The surface this binder covered was a mostly helical patch on a GST C-terminal domain-containing protein from Peronosporaceae. It offered small aliphatic side chains and several tyrosines, with charged residues scattered among them.

The target sequence: MTIARYAVKLTGLYPQDPLECLRVDMVSESLVDVKTLISEIAYRTPDEAAKTEKTKKQLEESVHKTFKVLDGFIQKGPFFLGDNTTYGDLKFYDLTKNGLGKFPGGSPSRYPKLTILVSKVESDPNVAAYLAKHQQ

The starting design, a 77-residue minibinder: SDDDDAEDGEISEEEDAELRAEAPKVVRILLMEFGRSPVALLIVRKALRRQAKKASPREARYIRKVMRGLREIIEAN

Predicted complex (target, then binder):
């Protein structure tokens, strides 16, 4: 077992059922293309503006494709596996807030089930208290 | 110790010490996997707390060390 898989399992946010493992892993894999494009943009210099703008359009297209698939992947919700938060939900949340929060068109607002997922993560009492304290 | 026969029922002192030495590495990996977002890390800490309540005293100590490391990251932001 890799140290990374051990670390995630220690949290209890990785399911034990093999079919649920496959579903969570599919969510994680679906985010790879979006993350790759974000990384490409991050390493561009100002004299590469035309390339950067082209890559930003590719990112917007990749986000819409990915979010459409993931929104359809949610069955009963609010999370990808139902009532319980898993590794995949938090990776998605982090991508929308930290990865895409800096890029226009990165919001899941056009995808109602994904919007509910994000809202549900933020409704956690500890999260809500943190957000209230760190918003002015 | 080195006694393999003790593994099924409990963790040896050497294994426990190794897990405690690994706690900073686990924190670093969790940051890589979940990001440095305080929101995500608060939920990870809540999940770790639930795991610590089910764990043996040795594993719970290890889990709480990981939780403390994550808290320091959250408070630094």
């Amino acid at each position: 077992m890799t140290i990374a898989r051990y670390a995630v399992k220690l949290t209890g946010l990785y399911p034990q059922d093999p079919l649920e493992c496959l579903r969570v892993d599919m969510v994680s894999e679906s985010l790879v293309d979006v993350k790759t494009l974000i990384s490409e943009i991050a390493y561009r210099t100002p004299d590469e503006a035309a390339k950067t703008e082209k890559t930003k359009k590719q990112l917007e297209e990749s986000v819409h494709k990915t979010f459409k698939v993931l929104d359809g992947f949610i069955q009963k919700g609010p999370f990808f596996l139902g009532d319980n938060t898993t590794y995949g939900d938090l990776k998605f949340y982090d991508l929308t807030k930290n990865g895409l929060g800096k890029f226009p068109g990165g919001s899941p607002s056009r995808y109602p089930k994904l919007t509910i997922l994000v809202s549900k993560v933020e409704s956690d009492p500890n999260v809500a208290a943190y957000l209230a304290k760190h918003q002015q | 110790s080195d006694d393999d026969d003790a593994e099924d029922g409990e963790i040896s002192e050497e294994e426990d010490a190794e897990l405690r030495a690994e706690a900073p590495k686990v924190v670093r990996i969790l940051l890589m996997e979940f990001g440095r977002s305080p929101v995500a890390l608060l939920i990870v800490r809540k999940a770790l707390r639930r795991q610590a309540k089910k764990a043996s005293p040795r594993e719970a100590r290890y889990i709480r060390k990981v939780m403390r490391g994550l808290r320091e990251i959250i408070e630094a932001n």

The binder's helix 2 lay against the target near Ala7 and Val8, while its helix 3 ran from target Tyr130, past Leu90, to the loop at Gly12 and Leu13. Helix 4 added some packing. No affinity was measured: every structure and outcome here is a computed prediction. At each step we'll compare one binder mutation with the incumbent, the best design so far, which changed only when a variant ranked higher.

## Step 1: Ile43 to Asn

Changing Ile43 to Asn, in helix 3, gave a design predicted to bind worse. Isoleucine had nestled against the target's Leu90, Val121 and Val127, whereas asparagine reached only Leu90. A polar amide was probably a poor match for such greasy surroundings.

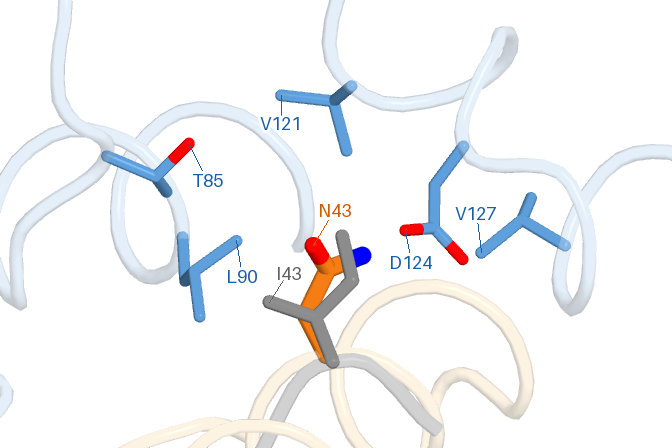
Ile43 to Asn near target Leu90, Val121 and Val127, with the old side chain gray, the new one orange and target residues blue. Here and below, any dashes link polar atoms that lie close in one sampled model; the text follows the consensus of the predictions, so the two can differ.

## Step 2: Val39 to Phe

Val39 to Phe, a turn earlier in that helix, ranked far lower. Valine had fitted against target Tyr93, Val127 and Leu131, but the variant could not be placed reliably. The rigid ring may have needed more room than the site offered.

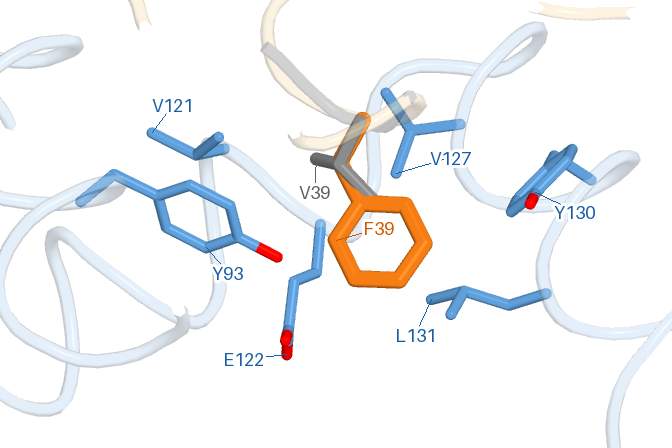
Val39 to Phe among target Tyr93, Val127, Tyr130 and Leu131.

## Step 3: Tyr62 to Ser

Over in helix 4, Tyr62 to Ser left the ranking about the same. Tyrosine had only grazed target Tyr6 and Leu10, and serine made no lasting contact. Although binder Ile43 also slipped off target Val121, the ring seemed to have contributed little.

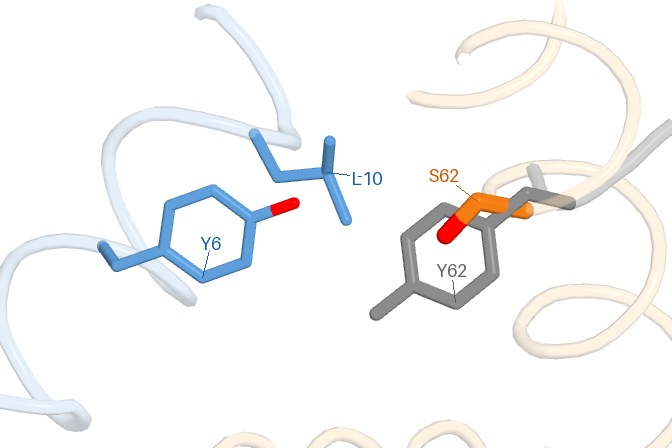
Tyr62 to Ser beside target Tyr6 and Leu10.

## Step 4: Val39 to Glu

With Val39 to Glu, the design was predicted to bind better and became the incumbent. Glutamate kept valine's contacts with target Tyr93, Val127 and Leu131 and added Tyr130, while binder Ser37 gained a hydrogen bond to target Asp94. Why would it succeed where phenylalanine had not? Plausibly, its slim, flexible stem could pack while its charged tip reached toward water.

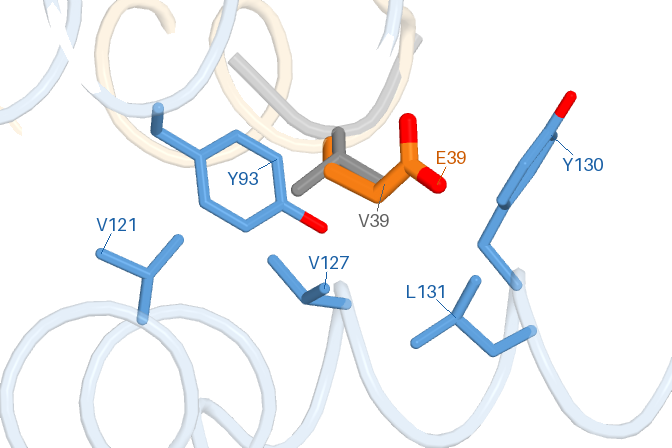
Val39 to Glu with target Tyr93, Val127, Tyr130 and Leu131.

## Step 5: Leu42 to Gln

Leu42 to Gln, in helix 3, ranked lower than the new incumbent. Leucine had rested on target Val127 and Tyr130; glutamine met Asn126 instead. Binder Ala40 and Ile74 picked up packing, but Ser37 lost its hydrogen bond to target Asp94. The likely cost was replacing a hydrocarbon with an amide over a nonpolar patch.

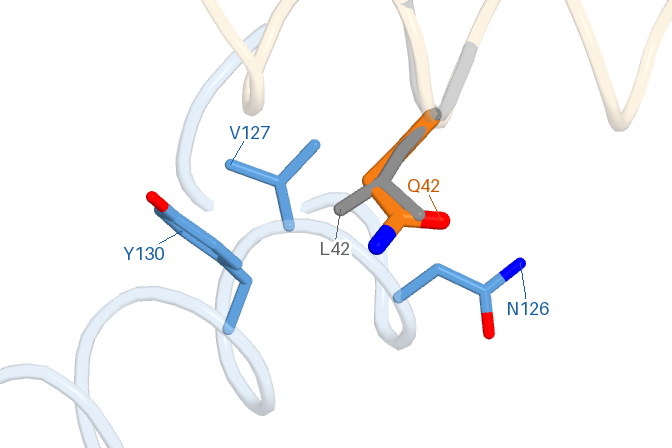
Leu42 to Gln beside target Asn126, Val127 and Tyr130.

## Step 6: Ala40 to Phe

Next came Ala40 to Phe, also in helix 3, and predicted binding was far worse. Alanine had just brushed target Leu90 and Tyr93, and with phenylalanine no dependable arrangement emerged. Light contact need not mean spare room, and here the helix probably lay too close to admit a ring.

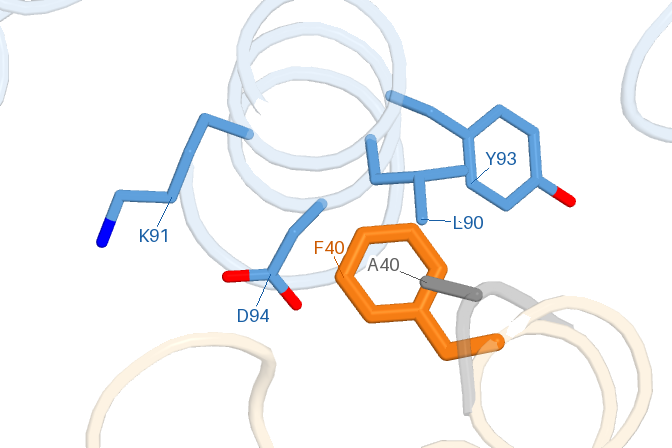
Ala40 to Phe near target Leu90, Lys91, Tyr93 and Asp94.

## Step 7: Ile29 to Trp

In helix 2, Ile29 to Trp lowered the ranking. Isoleucine had covered target Ile3, Ala4 and Ala7, and tryptophan traded Ile3 for Val8. Despite gains elsewhere, binder Glu33 and Phe34 lost Val8, and Leu30 lost target Thr11. The large indole appeared to disturb its neighbours' packing.

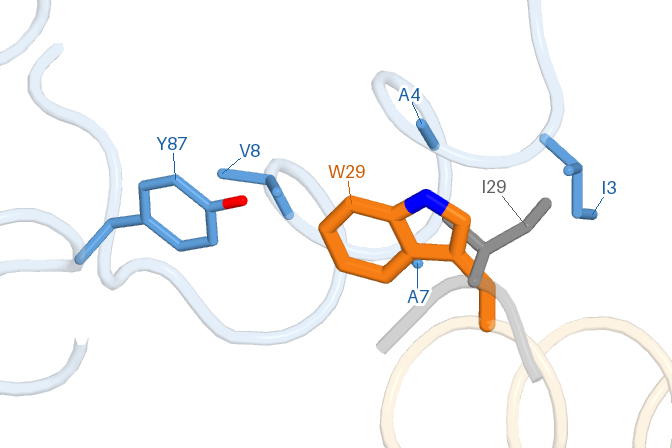
Ile29 to Trp against target Ile3, Ala4, Ala7 and Val8.

## Step 8: Arg36 to Ile

Arg36 to Ile, in the loop between helices 2 and 3, made no real difference to predicted binding. Both residues hydrogen-bonded to target Asp94 through the backbone, which may explain why the side chain mattered little. Elsewhere, some contacts formed and others lapsed.

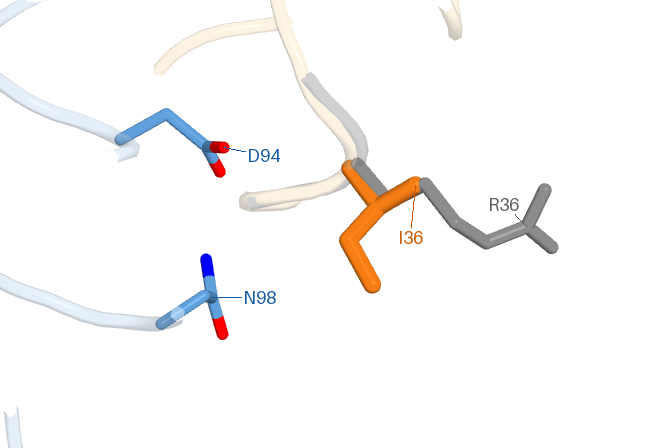
Arg36 to Ile beside target Asp94 and Asn98.

## Step 9: Leu42 to Val

Leu42 to Val ranked roughly level with the incumbent. Valine held on to target Val127 and Tyr130 and also touched Asn126, amid mixed changes nearby that included losing binder Ser37's hydrogen bond. A smaller hydrocarbon apparently served this patch adequately.

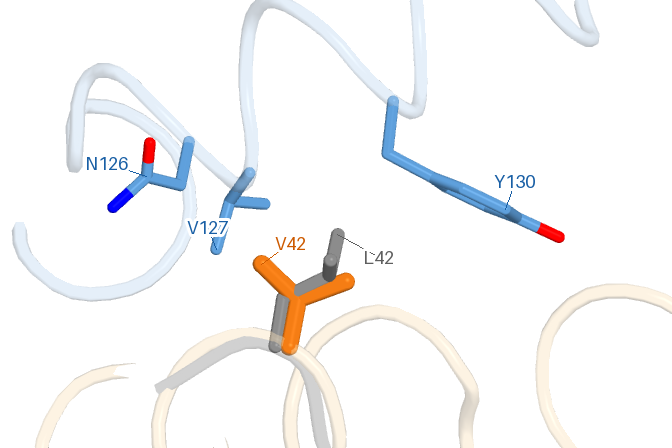
Leu42 to Val with target Asn126, Val127 and Tyr130.

## Step 10: Ala47 to Tyr

Farther along helix 3, Ala47 to Tyr was predicted to bind far worse. Alanine's methyl group had sat against target Leu13, and the variant had no trustworthy position on the target. The simplest inference is that tyrosine crowded the target's loop.

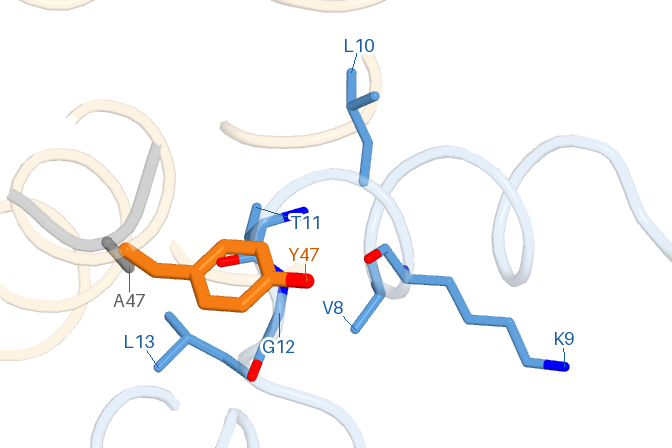
Ala47 to Tyr, laid onto the earlier design's pose, near target Thr11, Gly12 and Leu13.

## Step 11: Gln51 to His

The ranking fell with Gln51 to His, another turn along helix 3. Glutamine had lain against target Thr11 and Gly12. Histidine moved to Leu10, packing there and hydrogen-bonding to its backbone, while binder Leu30 lost Thr11. The new bond seemingly did not repay the lost packing.

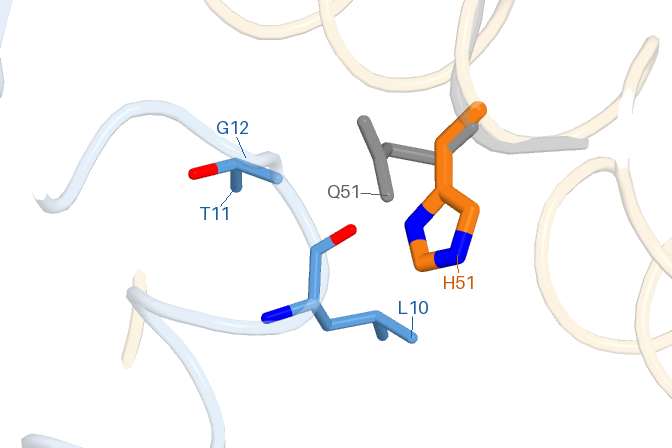
Gln51 to His beside target Leu10, Thr11 and Gly12.

## Step 12: Pro38 to Met

At the start of helix 3, Pro38 to Met left predicted binding essentially unchanged. Methionine leaned on target Tyr130 as proline had, and binder Leu42 added a contact with target Asn126. The longer side chain found no new partner of its own.

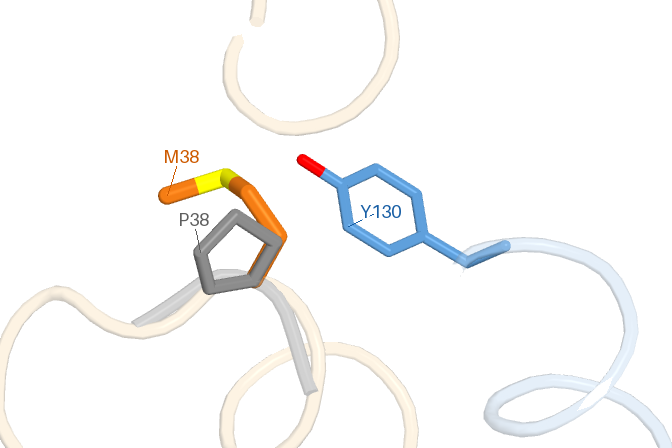
Pro38 to Met against target Tyr130.

## Step 13: Leu42 to Asp

Leu42 to Asp ranked far lower. Where leucine had covered target Val127 and Tyr130, there was now no reliable complex to inspect. A short, charged side chain is costly to strip of water, and the nearby target Asp124 may also have repelled it.

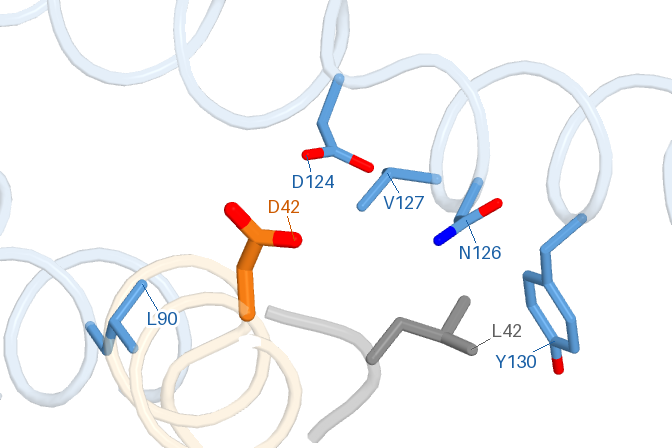
Leu42 to Asp, laid onto the earlier design's pose, near target Asp124, Val127 and Tyr130.

## Step 14: Arg36 to Asn

Back in the loop, Arg36 to Asn was predicted to bind about as well as the incumbent. The backbone bond to target Asp94 persisted, asparagine added a hydrogen bond to target Asn98, and binder Glu33 reached target Ala4. An added hydrogen bond often just replaces one with water, which could account for the tie.

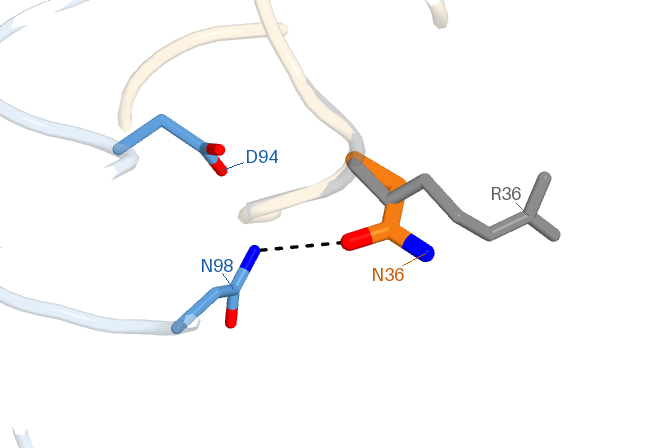
Arg36 to Asn with target Asp94 and Asn98.

## Step 15: Ile43 to Val

Shortening Ile43 to Val scarcely moved the ranking. Valine kept the incumbent's contacts with target Leu90 and Asp124 but gave up Val121 and Val127. Remember that asparagine had lost that same pair and ranked lower, which suggests that nonpolar character mattered more here than reach.

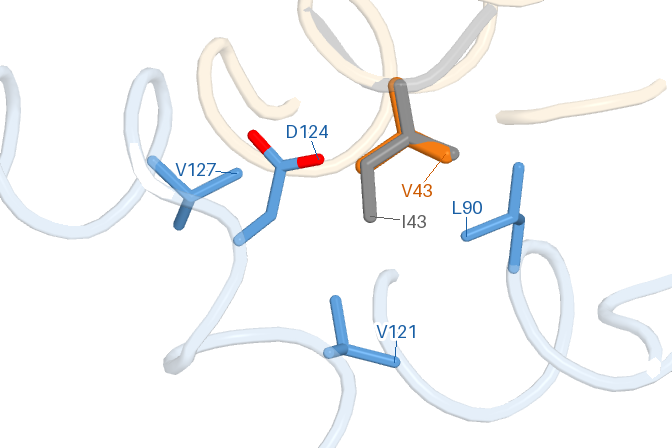
Ile43 to Val among target Leu90, Val121, Asp124 and Val127.

## Step 16: Phe34 to Tyr

Phe34 to Tyr, in helix 2, was predicted to bind worse. The ring still touched target Val8, Thr11, Leu13, Tyr87 and Leu90, and tyrosine added a hydrogen bond to Thr11. Binder Glu33 gained one to Tyr87, while binder Leu30 lost Thr11. Burying a hydroxyl and disturbing Leu30 may have outweighed the new bonds.

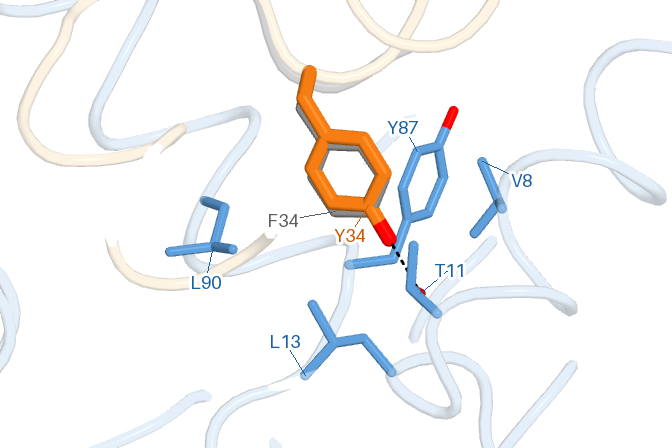
Phe34 to Tyr amid target Val8, Thr11, Leu13, Tyr87 and Leu90.

## Step 17: Ala47 to Gly

Ala47 to Gly ranked higher and joined Glu39 in the incumbent. Glycine gave up alanine's contact with target Leu13 and only skimmed Thr11. However, binder Val44 now packed against Thr11, and Glu33 hydrogen-bonded to target Tyr87. Removing the methyl perhaps let the helix settle closer, although binder Glu39 also ended up near the like charge of target Glu122.

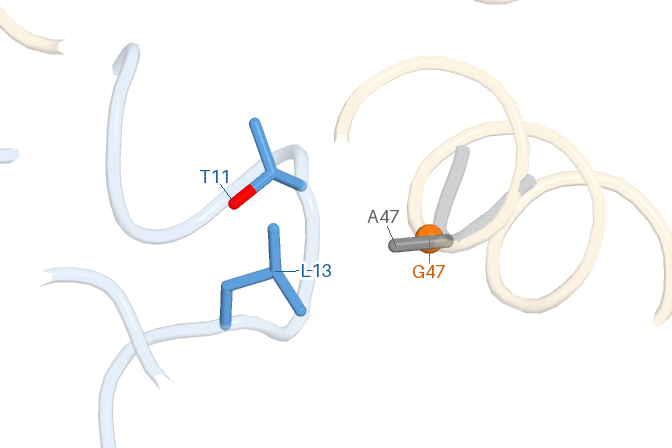
Ala47 to Gly beside target Thr11 and Leu13.

## Step 18: Ile29 to Thr

Against that incumbent, Ile29 to Thr came out about even and was not kept. Threonine lost target Ile3 but retained Ala4 and Ala7. Being compact and branched like isoleucine, it presumably avoided the crowding inferred for tryptophan.

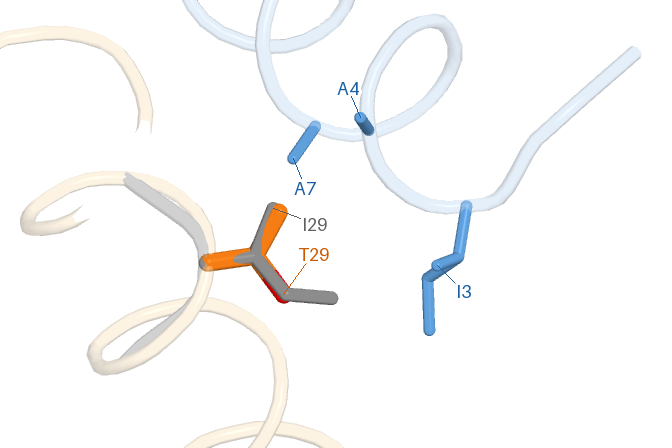
Ile29 to Thr against target Ile3, Ala4 and Ala7.

## The resulting design

The best design of the series carried Val39 to Glu and Ala47 to Gly. It was predicted to bind far better than the start, with a confidently modelled interface.

Its sequence: SDDDDAEDGEISEEEDAELRAEAPKVVRILLMEFGRSPEALLIVRKGLRRQAKKASPREARYIRKVMRGLREIIEAN

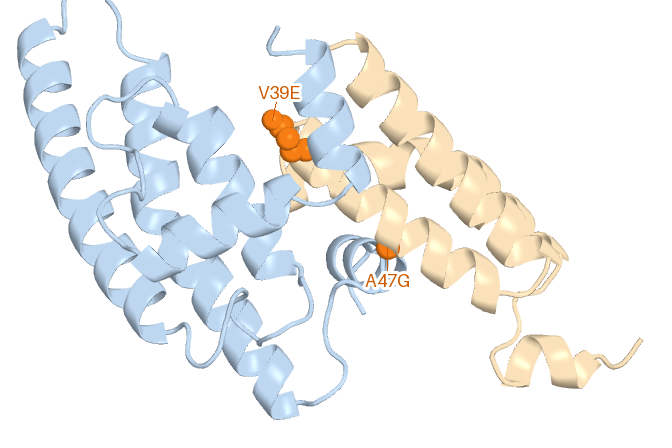
The whole final complex, with the target pale blue, the binder pale orange and the side chains that differ from the start as orange spheres.

So what did this target want from a binder? The predictions favored a nonpolar core: phenylalanine at binder position 34, leucine or valine at 42, and isoleucine or valine at 43. Around it they favored glutamate at 39, glutamine over histidine at 51, and a compact branched residue at 29. Small residues did best at 40 and 47, alanine and glycine respectively. Salt bridges from binder Glu33 to target Lys91 and from binder Lys46 to target Asp124 appeared in both the starting and final models, though neither was tested by mutation. Binder positions 36, 38 and 62 tolerated the replacements tried.

What the predictions disfavored was bulky rings at 29, 39, 40 and 47, polar or charged groups at 42, an amide at 43 and a hydroxyl on the ring at 34. On this surface, they generally rewarded a close, uncrowded fit more than an extra hydrogen bond.